Ranking minibinder variants against a thioesterase superfamily protein

Target, a thioesterase superfamily protein: MTEFDALIGLRHSEQLVVEHKDTAAVYGSGALEVFATPAMIALMEKTCLMGVCDKIGEGNTTVGIAVNIKHLKASPVGSTIRCEAELVEVDRRRLVFEVKCFEDTTLVGEGIHERFVVESEKFMSKFK

Starting binder: GIERVIIEALAEYNGLSEERLRQVFARNPEFRRFVLALVQAGGGGDEITWRFPADDWDQDKLTPDQNLMIFLFATLASNFDFFRDLARAVAAQ

Predicted structure:
């Protein structure tokens, strides 16, 4: 058990308005620019990162180590997408989040995202 | 192809050698498939899955490949629009 176990149940939310830069070409006509799955994953990662970043100790951050998500519904440019994350499991430095994305009350994506707590300078030193 | 261009961009963005990244992809075909699926994913109807196979998560026990793959995933996720646009440009040729 680590100090991170006390964070189980933590919730955080982030949102964005879908812009053209967040879309993928998907279905033929120029009218069908929709929120790209990788952009949804980035929003989910941001939501989890920002939810815990000030609660895991100075000098620490998290890095993504697992993604298992489904993008359930297409969302056009101009849609507001809200991601809600909940920390549901901790195993030492491994953090497991349930993530859900909504357009208003409609679920448009959901899944599990796992992050690992690392010491920032130590982790980055391996790549500089 | 798309893979070559994505490897070049990841290497340049992170100050890493292209050869090192090619070798990591070759040793880790599941990660390679994940990266290529991610940069080519559409919107709606997709299911994206990636997970590291280790049960004992300790920063000091991760292999060099695992550390690099975690770092590359973070790069892709934080810069999705750049890598997606790059993949789309290659596919349009």
């Amino acid at each position: 058990m680590t100090e991170f176990d006390a964070l189980i149940g933590l919730r955080h939310s982030e949102q964005l308005v879908v812009e053209h830069k967040d879309t993928a070409a998907v279905y033929g006509s120029g009218a069908l620019e929709v929120f790209a799955t990788p952009a949804m994953i980035a929003l989910m990662e941001k939501t989890c990162l920002m939810g815990v970043c000030d609660k895991i100790g100075e000098g620490n951050t998290t890095v993504g180590i697992a993604v298992n998500i489904k993008h359930l519904k297409a969302s056009p440019v101009g849609s507001t997408i809200r991601c809600e994350a909940e920390l549901v499991e901790v195993d030492r430095r491994r953090l497991v989040f349930e993530v859900k994305c909504f357009e208003d009350t409609t679920l448009v994506g959901e899944g599990i995202h796992e992050r690992f707590v690392v010491e920032s300078e130590k982790f980055m030193s391996k790549f500089k | 192809g798309i893979e070559r261009v994505i490897i070049e961009a990841l290497a340049e963005y992170n100050g890493l050698s292209e050869e090192r990244l090619r070798q990591v992809f070759a040793r880790n075909p599941e990660f390679r498939r994940f990266v290529l699926a991610l940069v080519q994913a559409g919107g709606g109807g997709d299911e994206i899955t990636w997970r590291f196979p280790a049960d004992d998560w300790d920063q000091d026990k991760l292999t060099p490949d695992q550390n690099l793959m975690i770092f590359l995933f973070a790069t892709l996720a934080s810069n999705f629009d750049f890598f997606r646009d790059l993949a789309r440009a290659v596919a349009a040729q």

All structures and binding effects here are computed rather than measured, so they may be mistaken.

(1) Q: With the starting binder as the reference, how does L38Q+D56Y fare? A: It ranks far worse. In the reference, binder Leu38 in helix 3 rests on target Pro38, and binder loop residue Asp56 forms a salt bridge with target Arg92. The mutations make a nonpolar contact residue polar and remove a charge, but the candidate cannot be placed reliably, so neither can be singled out.

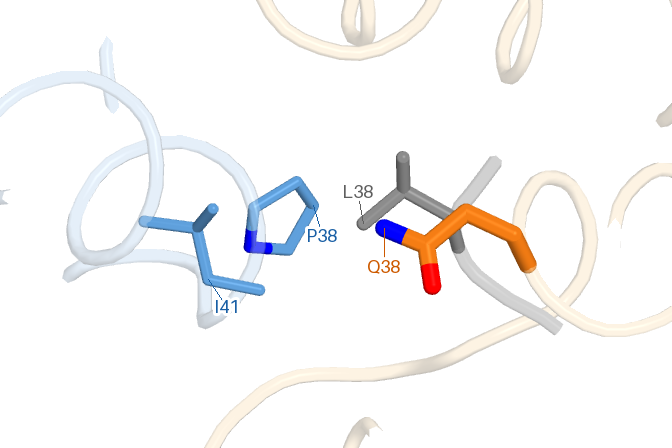
L38Q near target Pro38 and Ile41, with the old side chain gray, the new one orange and target residues blue. Here and below, any dashes link polar atoms that lie close in one sampled model; some don't hold up in repeat predictions, and the text doesn't count them.

(2) Q: What does E47M+D56G do? A: The pair is predicted to be tolerated, and the reference stays. In binder strand 1, Met47 lies against target Lys70 as glutamate did. Binder Gly56 gives up the salt bridge and only grazes target Arg92, which suggests that this charge pair is dispensable.

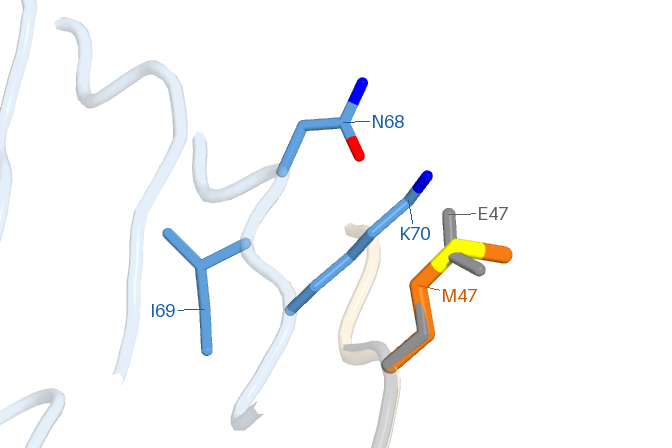
E47M beside target Asn68, Ile69 and Lys70.

(3) Q: How does E47N+I48K compare? A: It is predicted to be severely damaging, and no dependable complex emerges. In the reference, binder Glu47 touches target Lys70, while binder Ile48 sits against target Ile41 and pairs its backbone with target Ile69. A charge in that nonpolar spot is a plausible cause, although E47N may contribute.

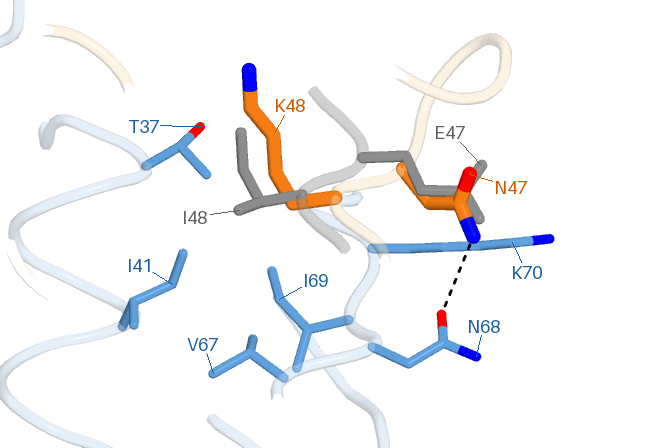
E47N+I48K with target Ile41, Ile69 and Lys70.

(4) Q: What follows from I70R+F73I in binder helix 4? A: Computed binding goes down sharply. Binder Ile70 normally nestles among target Val63, Ile65 and Phe123, and binder Phe73 covers target Glu45, Gly64 and Val67. Arginine probably suits that hydrophobic patch poorly, and isoleucine lacks the ring's reach. With no trustworthy model of this candidate, both remain suspects.

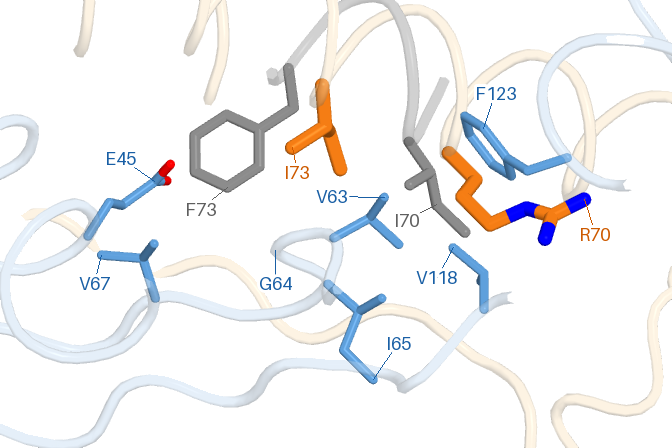
I70R+F73I among target Glu45, Val63, Ile65, Val67 and Phe123.

(5) Q: Where does D46E rank? A: About level with the reference, which is retained. Binder Glu46 keeps the hydrogen bond to target Thr37 and the backbone pairing with target His71. It loses the packing against Thr37, apparently at little cost.

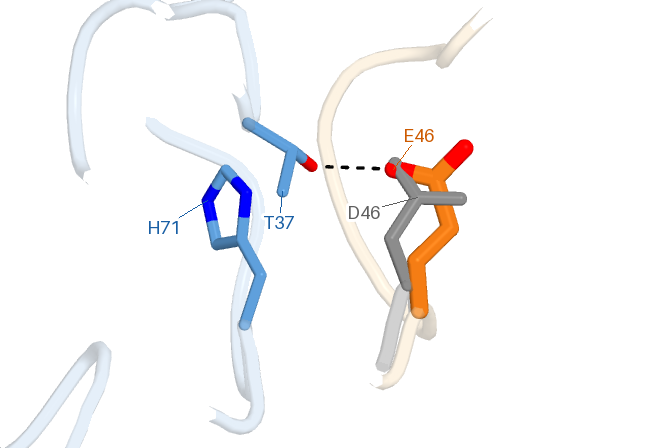
D46E with target Thr37 and His71.

(6) Q: What is the effect of A77T+S78E in helix 4? A: The pair is predicted to be strongly advantageous and enters the reference. Where alanine hardly reached the target, binder Thr77 touches and hydrogen-bonds to target Glu45. Binder Glu78 replaces a serine with no lasting partner and forms a salt bridge with target Arg115, despite the nearby negative charge of Glu45. Either new polar interaction could explain the gain. Elsewhere, binder Ala41 meets target Thr37 and binder Phe83 meets target Pro38, while binder Arg84 and Arg88 release target Thr23 and Ala25.

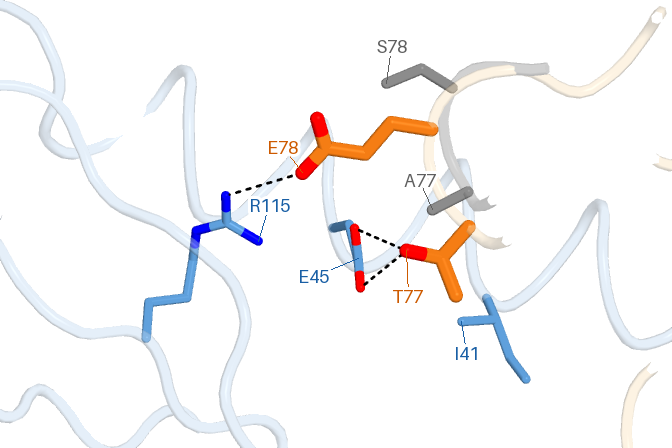
A77T+S78E near target Ile41, Glu45 and Arg115.

(7) Q: How does the loop mutation Q59L fare? A: It is predicted to impair binding. Binder Gln59 lies against target Val118 and Lys122 and hydrogen-bonds to the backbone of target Glu119. Leucine keeps Val118 and adds target Phe116, but drops Lys122 and that hydrogen bond. Distant contacts also shift, with binder Phe34 leaving target Val67, so the local losses may not be the cause.

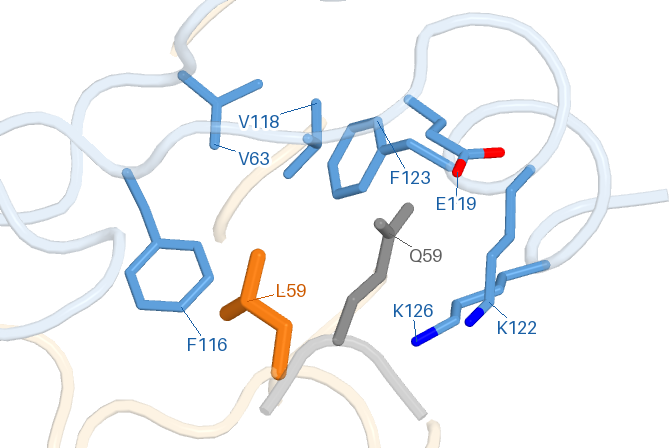
Q59L among target Phe116, Val118, Glu119 and Lys122.

(8) Q: What about F83L in helix 5? A: Computed binding is essentially unchanged, and the reference stands. Binder Leu83 still rests on target Pro38, so an aromatic ring seems unnecessary here. Elsewhere, binder Trp57 loses contact with target Arg94.

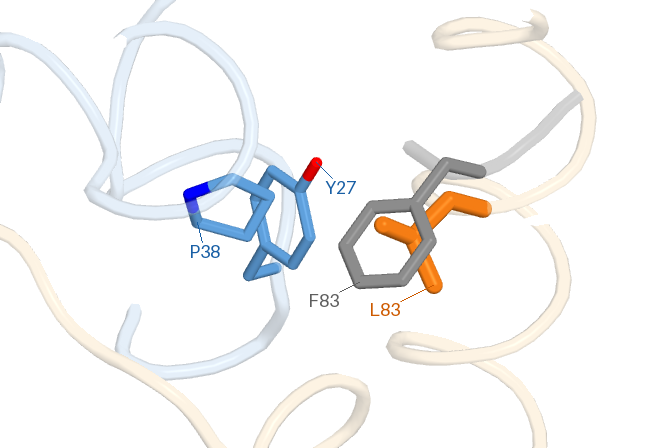
F83L beside target Tyr27 and Pro38.

(9) Q: How does D46L+D55E compare? A: It is computed to be unfavorable. Binder Leu46 preserves the backbone pairing with target His71 and touches target Thr37, but its side chain cannot hydrogen-bond. Binder Glu55 loses aspartate's faint contact with target Arg92, and binder Ala41 leaves Thr37. Either mutation could be responsible.

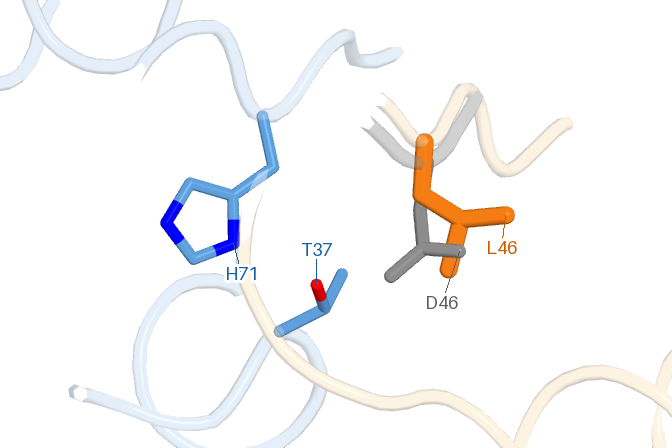
D46L with target Thr37 and His71.

(10) Q: What does D46H+R84Y do? A: It is predicted to be tolerated, without displacing the reference. Binder Tyr84 only brushes target Lys21, as arginine did. Binder His46 keeps the backbone pairing with target His71 but loses the hydrogen bond to target Thr37. That bond therefore seems optional, and its loss alone is unlikely to explain candidate 9.

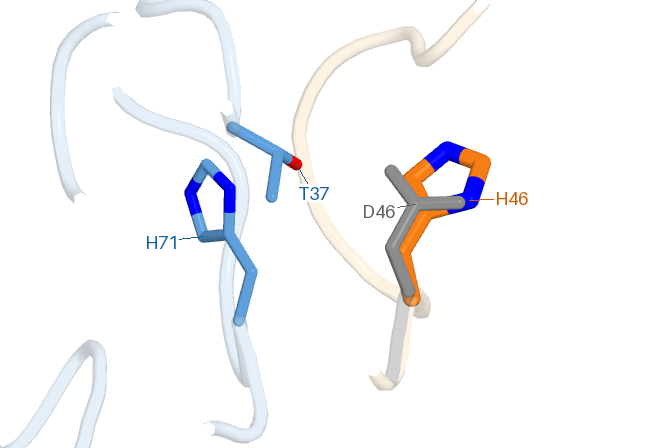
D46H with target Thr37 and His71.

(11) Q: Where does T77L rank? A: Roughly even, so the reference keeps threonine. Binder Leu77 gives up the hydrogen bond to target Glu45 but lies against both Glu45 and target Ile41. Filling this space may matter more than the particular bond, although contacts also rearrange elsewhere.

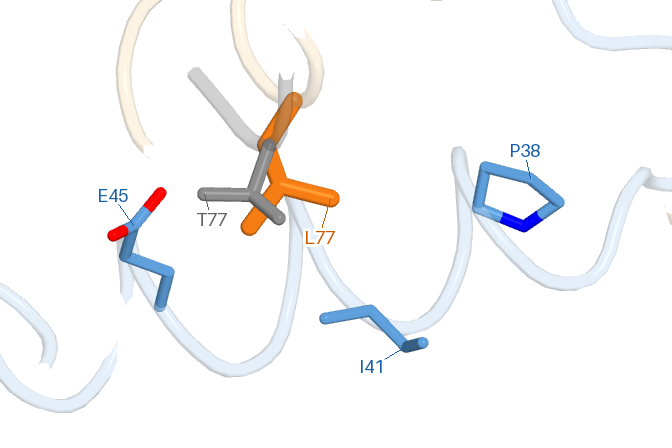
T77L near target Pro38, Ile41 and Glu45.

(12) Q: What follows from Q40R+Q59P? A: Computed binding holds steady, and the reference stays. Binder Arg40 just reaches target Ser29, where glutamine had no regular contact. Binder Pro59 touches target Phe116 and, like Leu59, loses the interactions with target Glu119 and Lys122. These contacts do not explain why this candidate fares better than Q59L.

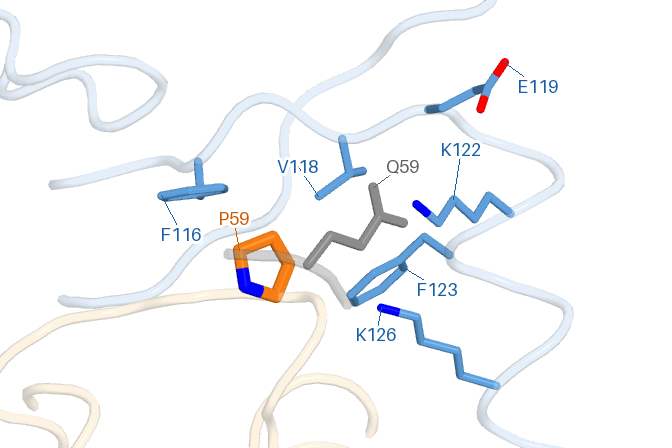
Q59P among target Phe116, Val118, Glu119 and Lys126.

(13) Q: How does F71L+F80T fare? A: It ranks far better and becomes the reference. In helix 4, binder Leu71 retains phenylalanine's contacts with target Met124 and Phe127, and nearby binder Asn67 gains target Lys126. In helix 5, binder Phe80 lay against target Lys21 and Asp22, whereas Thr80 merely skims target Tyr27 and Ala42. Less bulk may let the helices settle better, but neither mutation can be credited alone.

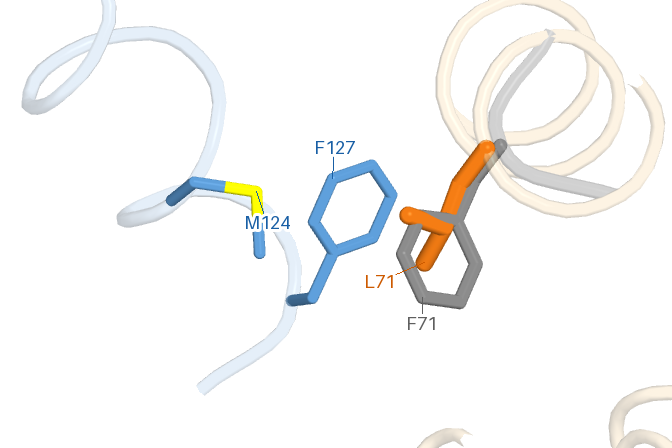
F71L beside target Met124 and Phe127.

(14) Q: What is the effect of F52L, just after strand 1? A: It is predicted to improve binding and joins the reference. Binder Leu52 keeps both the backbone hydrogen bond and the side-chain contact with target Ile65. Binder Trp50 now reaches Ile65 too, and binder Phe73 gains target Glu45 and His113, although binder Gln59 loses its backbone hydrogen bond to target Lys126. The smaller side chain may allow its neighbors a closer fit.

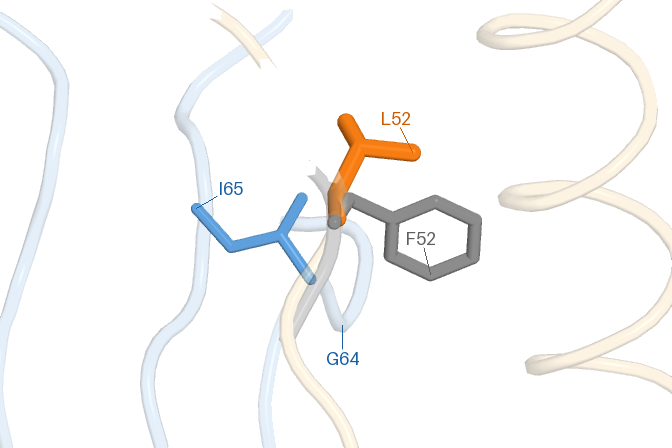
F52L with target Gly64 and Ile65.

(15) Q: How does I70V+A91Q compare? A: It is computed to be neutral and is not carried forward. Binder Val70 still touches target Val63 and Phe123 but falls short of Ile65, and binder Gln91 meets target Gly28 as alanine did. Binder Arg88 also releases target Val26 and Tyr27. A smaller nonpolar residue appears sufficient at position 70.

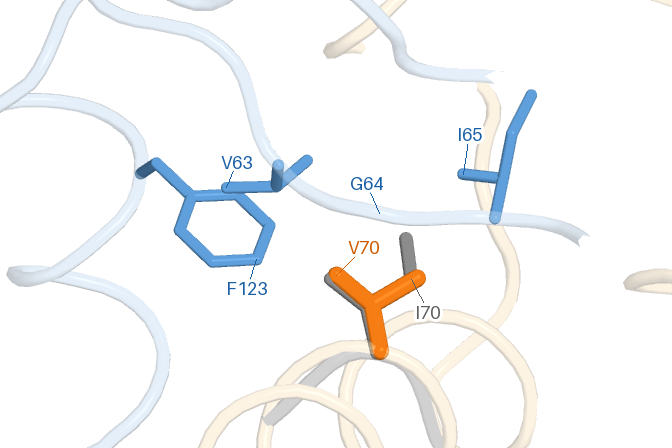
I70V among target Val63, Ile65 and Phe123.

(16) Q: What does L52Y+L71S do? A: Computed binding goes down steeply. Binder Tyr52 keeps its interactions with target Ile65, but binder Trp50 loses Ile65, a contact it also lacked just before F52L. Binder Ser71 still touches target Phe127 while offering little nonpolar surface. Crowding at 52, polarity at 71 or both may account for the drop.

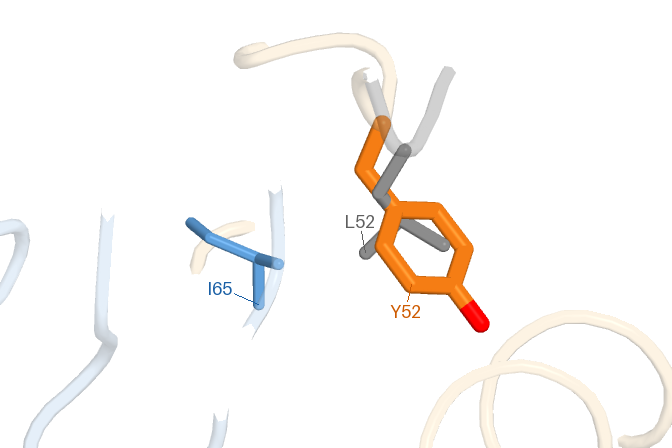
L52Y beside target Ile65.

The best design overall is candidate 14, which carries F52L+F71L+A77T+S78E+F80T and ranks far better than the start: GIERVIIEALAEYNGLSEERLRQVFARNPEFRRFVLALVQAGGGGDEITWRLPADDWDQDKLTPDQNLMILLFATLTENTDFFRDLARAVAAQ

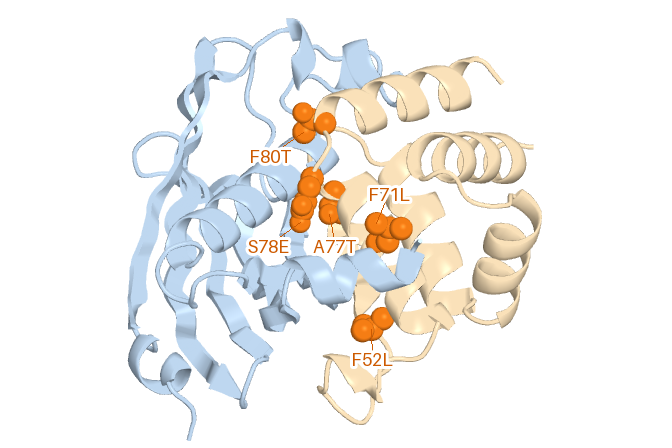
The final complex, with the target pale blue, the binder pale orange and the side chains that differ from the start as orange spheres.

The predictions favor a binder whose residues 45 to 52 pair backbone to backbone with the target strand from Ile65 to His71, supported by nonpolar side chains. Binder Ile48 covers target Ile41, binder Trp50, Leu52 and Trp57 gather around target Ile65, and binder Leu38 and Phe83 rest on target Pro38, with leucine also accepted at 83.

In binder helix 4, the models favor isoleucine or valine at 70 against target Val63 and Phe123, leucine at 71 against target Phe127, and phenylalanine at 73 against target Val67. Threonine or leucine at 77 beside target Glu45 does well together with glutamate at 78 facing target Arg115. The smaller Thr80 in helix 5 is favored in combination with Leu71. Binder position 46 accepts several polar residues, and 47 and 56 appear not to need their charges.

The changes to avoid appear to be positive charges at binder 48 or 70, polar residues at 38 or 71, aromatic rings at 52, and leucine at 46 or 59. Only the preferences at 52 and 59 have support from single mutations, and the rest are inferred from pairs.